Edits to an antibody on a charged loop surface of a pentapeptide repeat protein

An arginine is the most distinctive residue of this site: long, positively charged, and met by both chains of the starting antibody. It sits in the loops of a pentapeptide repeat-containing protein from Cyanophyceae, a family whose repeats coil into a four-sided helix of β-strands. The binder is an antibody Fv, a heavy and a light variable domain.

Target sequence: MKIDVQELLRQYAAGTRNFHRANLIGVDLRGVDLRAADLSGANLIGANLSTANLTDANLSRADLSRADLKRAHLNQTNLREANLNGADLSRANLARANLSAANLSRANLNEANLTGAQMPDGKFYQIPE
Starting binder, heavy then light: VH: EVQLQQSGAELVKPGASVKISCKASGYTFTDYFMNWVKQSRGKSLEWIGYINPYDGKTNYNQRFKGKATLTVDKSSSTAYIQLNSLTSEDSAVYYCARHADDPPGVMGYWGQGTSVTVSS VL: DIVMTQTTSSLSASLGDRVTISCRASQDINILLNWYQQKPDGTVKLLLYYAKRLFSGVPSRFSGSGSGTDYSLTISNLEPEDIATYYCQQDHSEVSTFGGGTKLEIK

Predicted starting complex, target first:
């Protein structure tokens, strides 16, 4: 069931953190604060999450195909098994994020901070020389 | 304004190689993936692969591995496709196509196409 | 590879008409379907993405619908510049694939 963005933000401001499997296809969530939200299994295909604060959020098994995550704060975010096919993660902060088994096909990670991130193969990110 | 200017038509012999250029202007070349697409005469479009100009990493349609090689020259903001061991089946129009910013990951901007004709 | 099928290879219609072009995927592509217009001179433009979203600068007489495996493009109030071939494309899988195209002609 597709959730209204204004209602989601109202619930979050009221202390709700459980948005498991929320239908958020194509929604505009630019710059929103969703720290520590449980968005596991959510459908976020084509969502605009640029500059959003998702620090400590659970996005495991979320579908983020084609999502705009430019400059998003994804520090310590659980992205285990997330689908990030074609997502734009350029300049995102993914420090200590868990990307184990995530699908990064076509994903743009240019200038992303991957310090301490666990990569899709389960290994920790190695800073290139 | 985004512009992708491809090199001119090529007439080549079987067995030869050809290199097609796609010169980009109007944007930061390294920010967006560049795709290549083939269209044989009277037929549909076939996706060949893409290259990330930032780090040179590529992803190929398996059908084109060994046939096509994608490269970039950052200093000239130019993407290239090299086609090897040409046969008549390689006669086609070849397009470069850049991913859009909104939406991400979709081929939003296309070059004008480069015709390659392989004749004996 | 996911096979994209456009069963109608050509259409004729009159100016002002409403036309619908169909596209079927061989498996569920979860709305990751794009539509392209190729003019007779070879120029290719993105029209729609995510099945129904208009790309920048595309007239609102273009619309899209569908989900799962079945998708369509509708052109309302047909204009002379709409003479073109229309291709659907999935980018759900690693290997992106296109439909065979539907050529639109004005009577």
């Amino acid at each position: 069931m597709k959730i209204d963005v204004q209602e989601l933000l109202r619930q979050y401001a009221a202390g709700t953190r459980n948005f498991h499997r929320a239908n958020l296809i194509g929604v505009d969530l630019r710059g929103v604060d969703l720290r520590a939200a449980d968005l596991s299994g959510a459908n976020l295909i084509g969502a605009n999450l640029s500059t959003a604060n998702l620090t400590d959020a659970n996005l495991s098994r979320a579908d983020l195909s084609r999502a705009d995550l430019k400059r998003a704060h994804l520090n310590q975010t659980n992205l285990r098994e997330a689908n990030l096919n074609g997502a734009d993660l350029s300049r995102a902060n993914l420090a200590r994020a868990n990307l184990s088994a995530a699908n990064l096909s076509r994903a743009n990670l240019n200038e992303a901070n991957l310090t301490g991130a666990q990569m899709p193969d389960g290994k920790f990110y190695q800073i290139p020389e | 304004e985004v512009q992708l200017q491809q090199s001119g038509a090529e007439l080549v012999k079987p067995g030869a190689s050809v290199k097609i250029s796609c010169k980009a202007s109007g944007y930061t070349f390294t920010d967006y993936f560049m795709n290549w697409v083939k269209q044989s005469r009277g037929k549909s479009l076939e996706w060949i692969g893409y290259i990330n100009p930032y780090d040179g990493k590529t992803n190929y349609n398996q059908r084109f591995k060994g046939k096509a090689t994608l490269t970039v020259d950052k200093s000239s903001s130019t993407a290239y496709i090299q086609l090897n061991s040409l046969t008549s089946e390689d006669s086609a129009v070849y397009y470069c196509a850049r991913h859009a910013d909104d939406p991400p990951g979709v081929m939003g901007y296309w070059g004008q196409g480069t015709s390659v004709t392989v004749s004996s | 590879d996911i096979v994209m099928t456009q069963t109608t290879s050509s259409l004729s219609a009159s100016l002002g008409d409403r036309v619908t072009i169909s596209c079927r995927a061989s498996q569920d592509i979860n709305i990751l379907l794009n539509w392209y217009q190729q003019k007779p001179d070879g120029t290719v433009k993105l029209l729609l993405y995510y099945a129904k979203r208009l790309f920048s600068g595309v007239p609102s007489r273009f619309s899209g619908s569908g989900s799962g495996t079945d998708y369509s493009l509708t052109i309302s109030n047909l204009e002379p510049e709409d003479i073109a071939t229309y291709y659907c494309q999935q980018d759900h899988s690693e290997v992106s694939t296109f439909g065979g195209g539907t050529k639109l002609e004005i009577k």

Residues are numbered sequentially along each chain. The arginine is target R106. Around it lie more positive charge (R66, K70), acids (D63, D68, D88) and a small greasy patch (I25, I45). In the starting design, heavy F33 and Y50 and light D91, S93 and E94 all contact R106. Each candidate below changes one or two binder residues of the reference, the best design so far. Structures and outcomes alike are computed; nothing here has been measured in a laboratory.

Heavy D101, in CDR-H3, forms a salt bridge with target K70 but also sits near the like-charged D88. What happens with the edit D101Y? The candidate outperforms the starting design in silico by a large margin and becomes the reference. Y101 lies against K70 and hydrogen-bonds to it through its backbone. A likely reason is that tyrosine keeps a broad contact with K70 while removing the negative charge near D88.

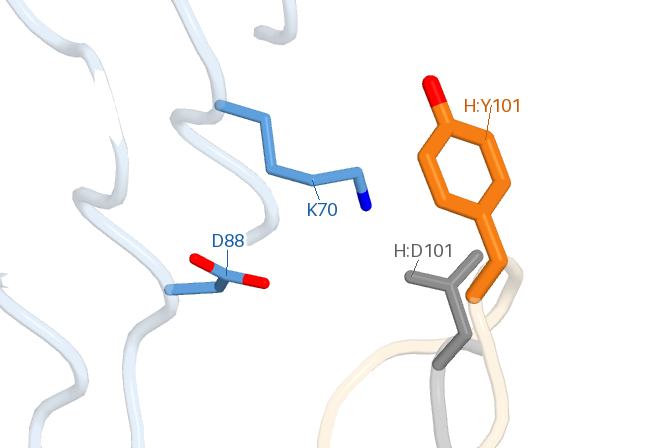
Heavy D101Y, with the old side chain in gray, the new one in orange and target residues K70 and D88 in blue. In every panel, a dashed line is a polar contact in that particular model; the discussion ignores those that don't recur across predictions.

Now take two edits together: heavy Y101D, which removes the tyrosine touching K70, and light S93D, at a CDR-L3 position whose backbone hydrogen-bonds to R106. How does the pair fare? It is predicted to destabilize the complex severely, so the reference stands. D101 regains its salt bridge with K70 and its unfavorable closeness to D88, while D93 keeps the backbone bond to R106. The loss probably owes something to the returning charge clash, but the pair cannot be split.

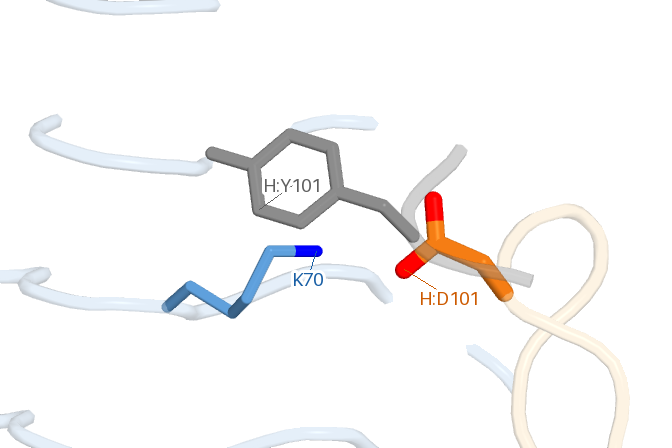
Heavy Y101D beside target residue K70.

Light L32, in CDR-L1, rests on target I45 and R66. Can the similarly greasy but more flexible methionine of L32M replace it? The candidate underperforms in silico, and the reference is kept. M32 still touches I45 and R66, but the backbone bonds from light D91 and S93 to R106 disappear. Those losses may explain the result, though why this edit should cause them is unclear.

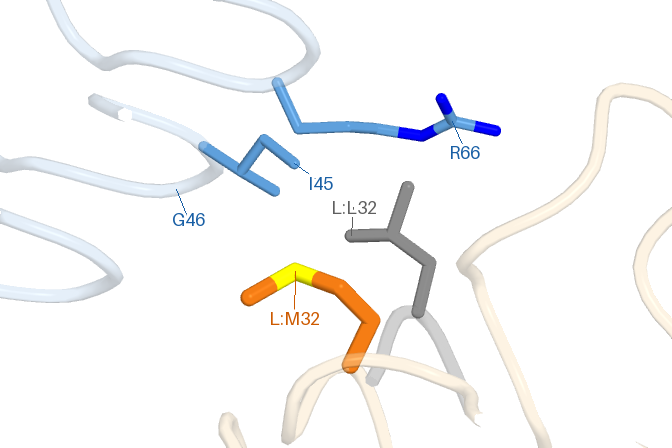
Light L32M with target residues I45, G46 and R66.

Next to it, light I31 covers target I25. Does moving the branch of the side chain, with I31L, matter? It is predicted to be damaging, and I31 stays. L31 makes the same listed contact with I25, so the contacts do not explain the drop.

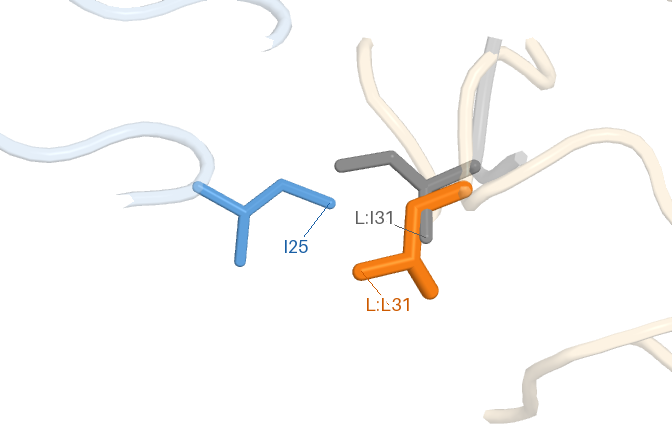
Light I31L with target residue I25.

Return to heavy Y101, with its backbone bond to K70 and its ring against that lysine. What if Y101S cuts the side chain down to a small polar one? The candidate is predicted to destabilize the complex, and the reference is unchanged. S101 has only marginal contact with K70, and heavy P104 no longer touches D68. Serine is probably too small to cover the lysine as tyrosine does.

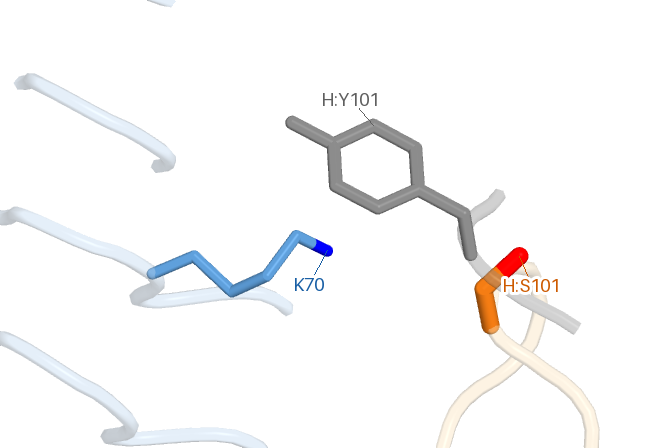
Heavy Y101S with target residue K70.

Light D91, in CDR-L3, is negatively charged and forms salt bridges with both R66 and R106, as well as a backbone bond to R106. Could a large aromatic ring serve instead, through D91W? This candidate underperforms by a wide margin in silico, and D91 remains. The model does not place W91 reliably, so its new contacts cannot be read. Still, the edit removes the negative charge that paired with two arginines, which is a plausible cause.

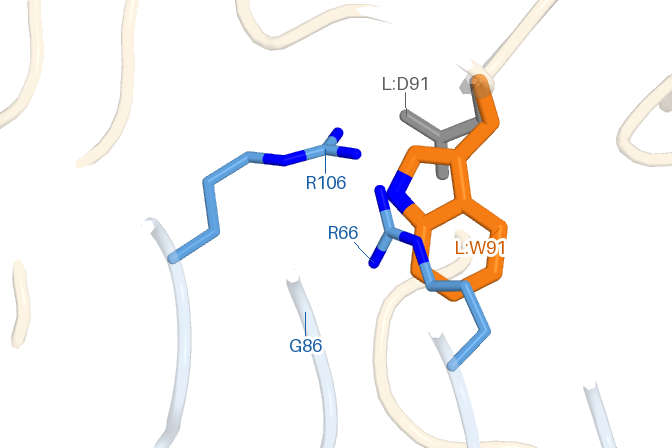
Light D91W laid onto the earlier pose, with target residues R66, G86 and R106.

Heavy Y101 can also be swapped for a mid-sized polar residue. With Y101N, does a side chain able to hydrogen-bond make up for the lost ring? It is predicted to be damaging, so Y101 is retained. N101 does hydrogen-bond to K70, but it no longer lies broadly against the lysine. That lost coverage is the likelier cost, though several contacts elsewhere shift too.

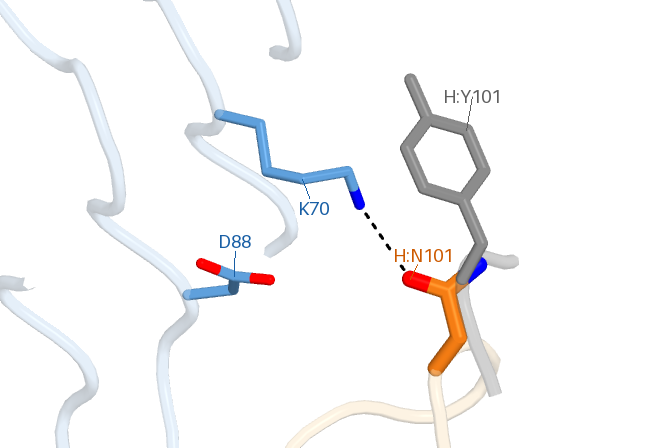
Heavy Y101N with target residues K70 and D88.

Two light-chain edits come next: N30E, where N30 touches target I45, and H92R, where H92 hydrogen-bonds to R106 through its backbone. What does the pair do? It is predicted to stabilize the complex and becomes the new reference. E30 still touches I45, while R92 forms a salt bridge with D63 and a hydrogen bond to S65. The new pairing of opposite charges at R92 is the likely source of the gain, but this candidate alone cannot prove it.

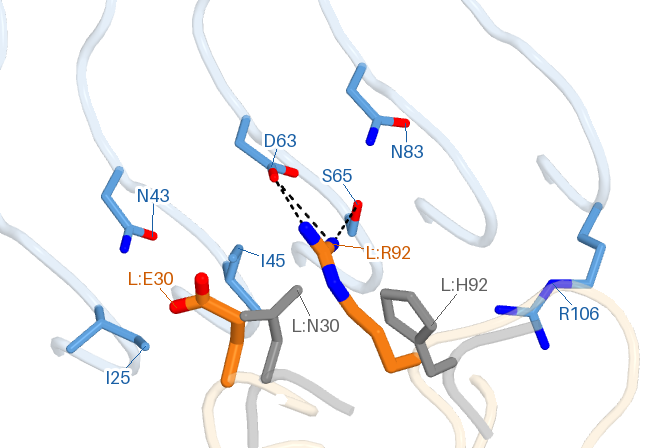
Light N30E and H92R with target residues I25, N43, I45, D63, S65, N83 and R106.

Heavy Y50, in CDR-H2, lies against R106. What if Y50Q trades the ring for a polar amide? The candidate outperforms the reference in silico and replaces it. Q50 still lies against R106 and now hydrogen-bonds to it; nearby, heavy W47 and N59 also come into contact with the arginine. These contacts probably outweigh the loss of light D91's bonds to R106.

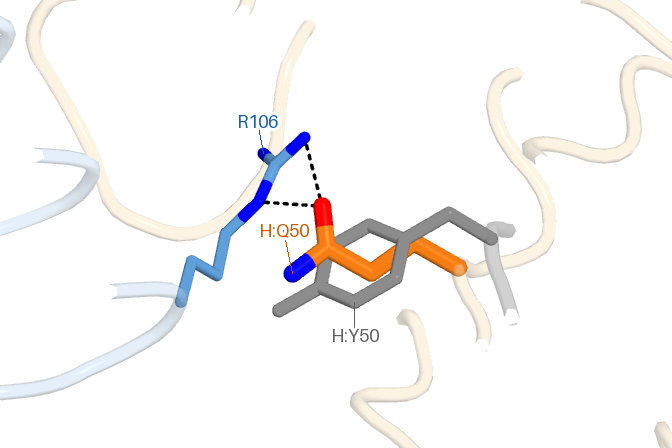
Heavy Y50Q with target residue R106.

Consider heavy Y101W, a larger ring over K70, together with light E30S, a shorter side chain by I45. Does the pair shift the balance? It is predicted to be tolerated, with no real change, and neither edit is carried forward. W101 keeps both the backbone bond and the broad contact with K70, and S30 still touches I45. Similar contacts fit a similar result, though opposing effects could also cancel.

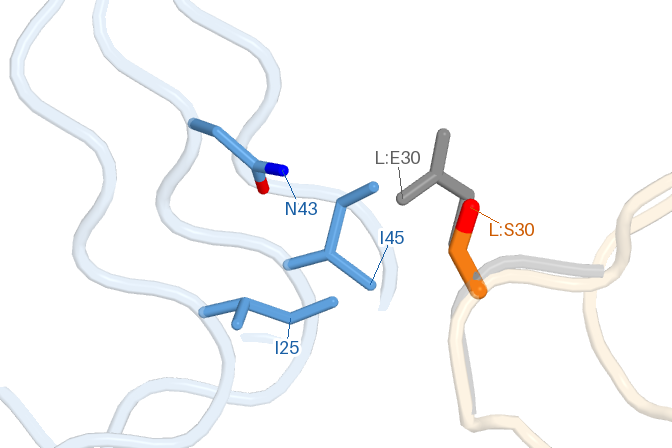
Light E30S, from the candidate that also carries heavy Y101W, with target residues I25, N43 and I45.

Light E30 is then returned to its starting identity, E30N, while R92 stays; E30 touches I45. Does the reference need the glutamate? Apparently not: the edit is predicted to be neutral, and the reference stays as it is. N30 makes the same contact with I45. This suggests that H92R, rather than N30E, supplied most of the earlier predicted gain.

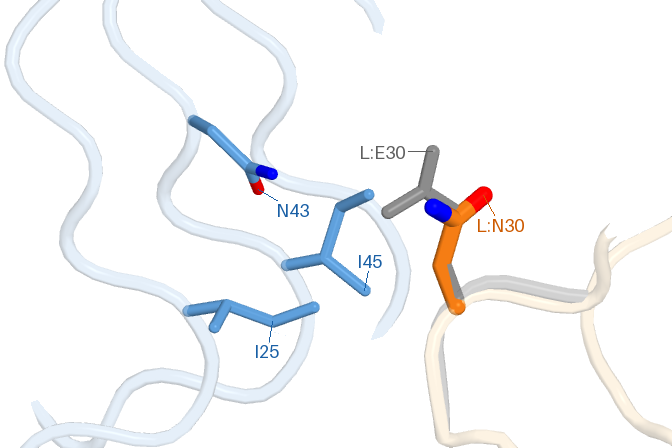
Light E30N with target residues I25, N43 and I45.

In the current reference, light D91 holds R66 by a salt bridge, a backbone bond and close contact. Can D91Y, aromatic but uncharged, do the same? It is predicted to destabilize the complex, and D91 is kept. Y91 preserves the backbone bond and the close contact but not the salt bridge, so the missing negative charge is the probable reason.

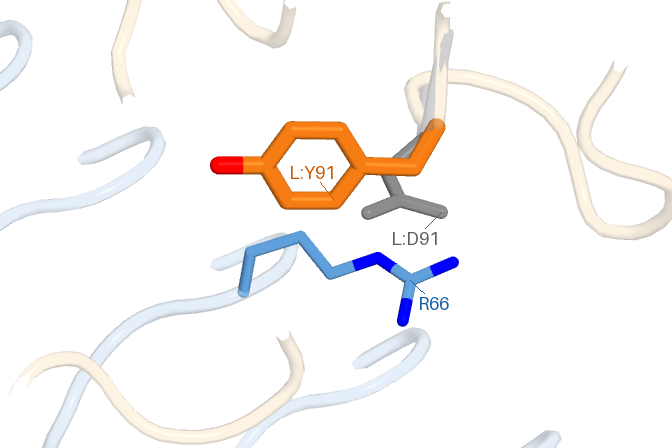
Light D91Y with target residue R66.

Heavy Y101S appears again, now with light R53K; R53 hydrogen-bonds to the backbone of G26, and Y101 contacts K70 as before. Is the outcome the same as for the earlier serine? No: this pair is predicted to be tolerated, level with the reference, which is kept. S101 retains a backbone bond to K70 this time, and K53 keeps the bond to G26. The surviving backbone bond may soften the loss of the ring, but the changed background and the second edit leave this open.

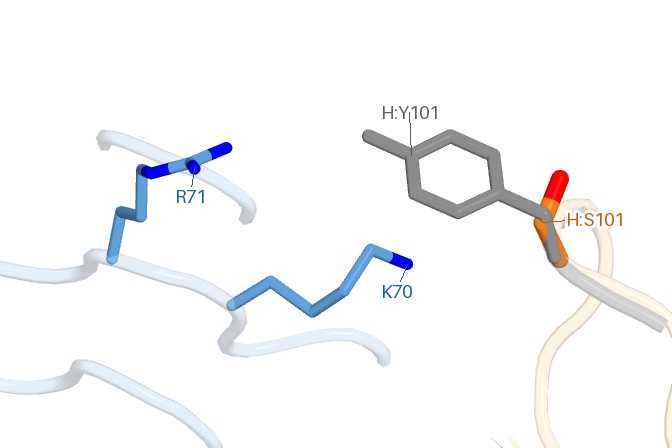
Heavy Y101S, from the candidate that also carries light R53K, with target residues K70 and R71.

Finally, heavy P104R places a positive charge where P104 touches D68 and D88, and light L32W enlarges the residue against I45 and R66. Do the acids welcome the arginine? The pair is predicted to be severely damaging, and the reference stands. Neither new side chain is placed reliably, so the contacts cannot say which edit is at fault or why. Bulk may be hard to fit at either position.

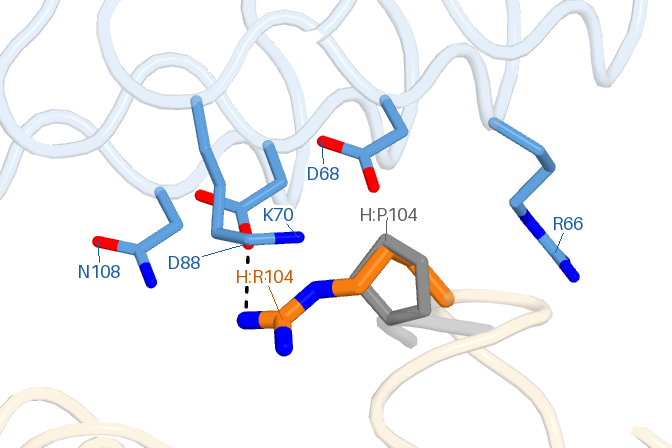
Heavy P104R, from the candidate that also carries light L32W, with target residues R66, D68, K70, D88 and N108.

The best design overall is therefore the reference carrying heavy D101Y and Y50Q with light N30E and H92R, predicted to be far better than the start.

Final binder, heavy then light: VH: EVQLQQSGAELVKPGASVKISCKASGYTFTDYFMNWVKQSRGKSLEWIGQINPYDGKTNYNQRFKGKATLTVDKSSSTAYIQLNSLTSEDSAVYYCARHAYDPPGVMGYWGQGTSVTVSS VL: DIVMTQTTSSLSASLGDRVTISCRASQDIEILLNWYQQKPDGTVKLLLYYAKRLFSGVPSRFSGSGSGTDYSLTISNLEPEDIATYYCQQDRSEVSTFGGGTKLEIK

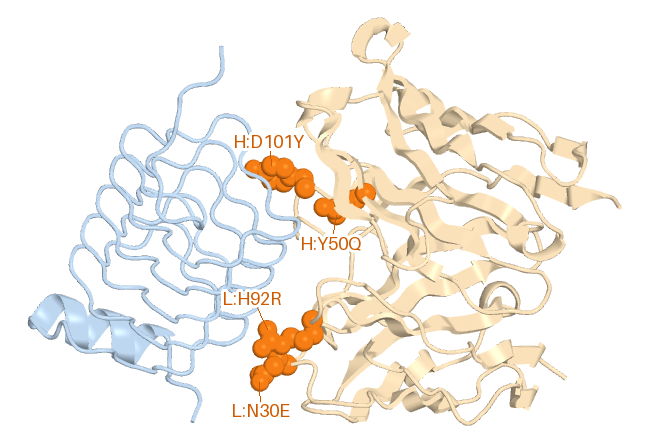
The whole final complex, target pale blue and binder pale orange, with the side chains that differ from the start as orange spheres.

What does this target want from a binder? The predictions favor a broad aromatic side chain at heavy 101, over K70. Aspartate, serine and asparagine each fell behind tyrosine there, although serine drew level in a later pairing, and tryptophan was tolerated in another. At light 91, they favor a negative charge facing R66; neither aromatic replacement kept pace. At light 92, a positive charge suits D63, and at heavy 50, a polar side chain that can hydrogen-bond suits R106. Light 31 and 32 favor the original isoleucine and leucine against I25 and I45, where even close relatives lost ground. Light 30 is permissive: glutamate, asparagine and perhaps serine serve about equally. What to avoid is an acid at heavy 101 near D88, the loss of the acid at light 91 and, more tentatively, bulky replacements at heavy 104 and light 32, which were tried only together.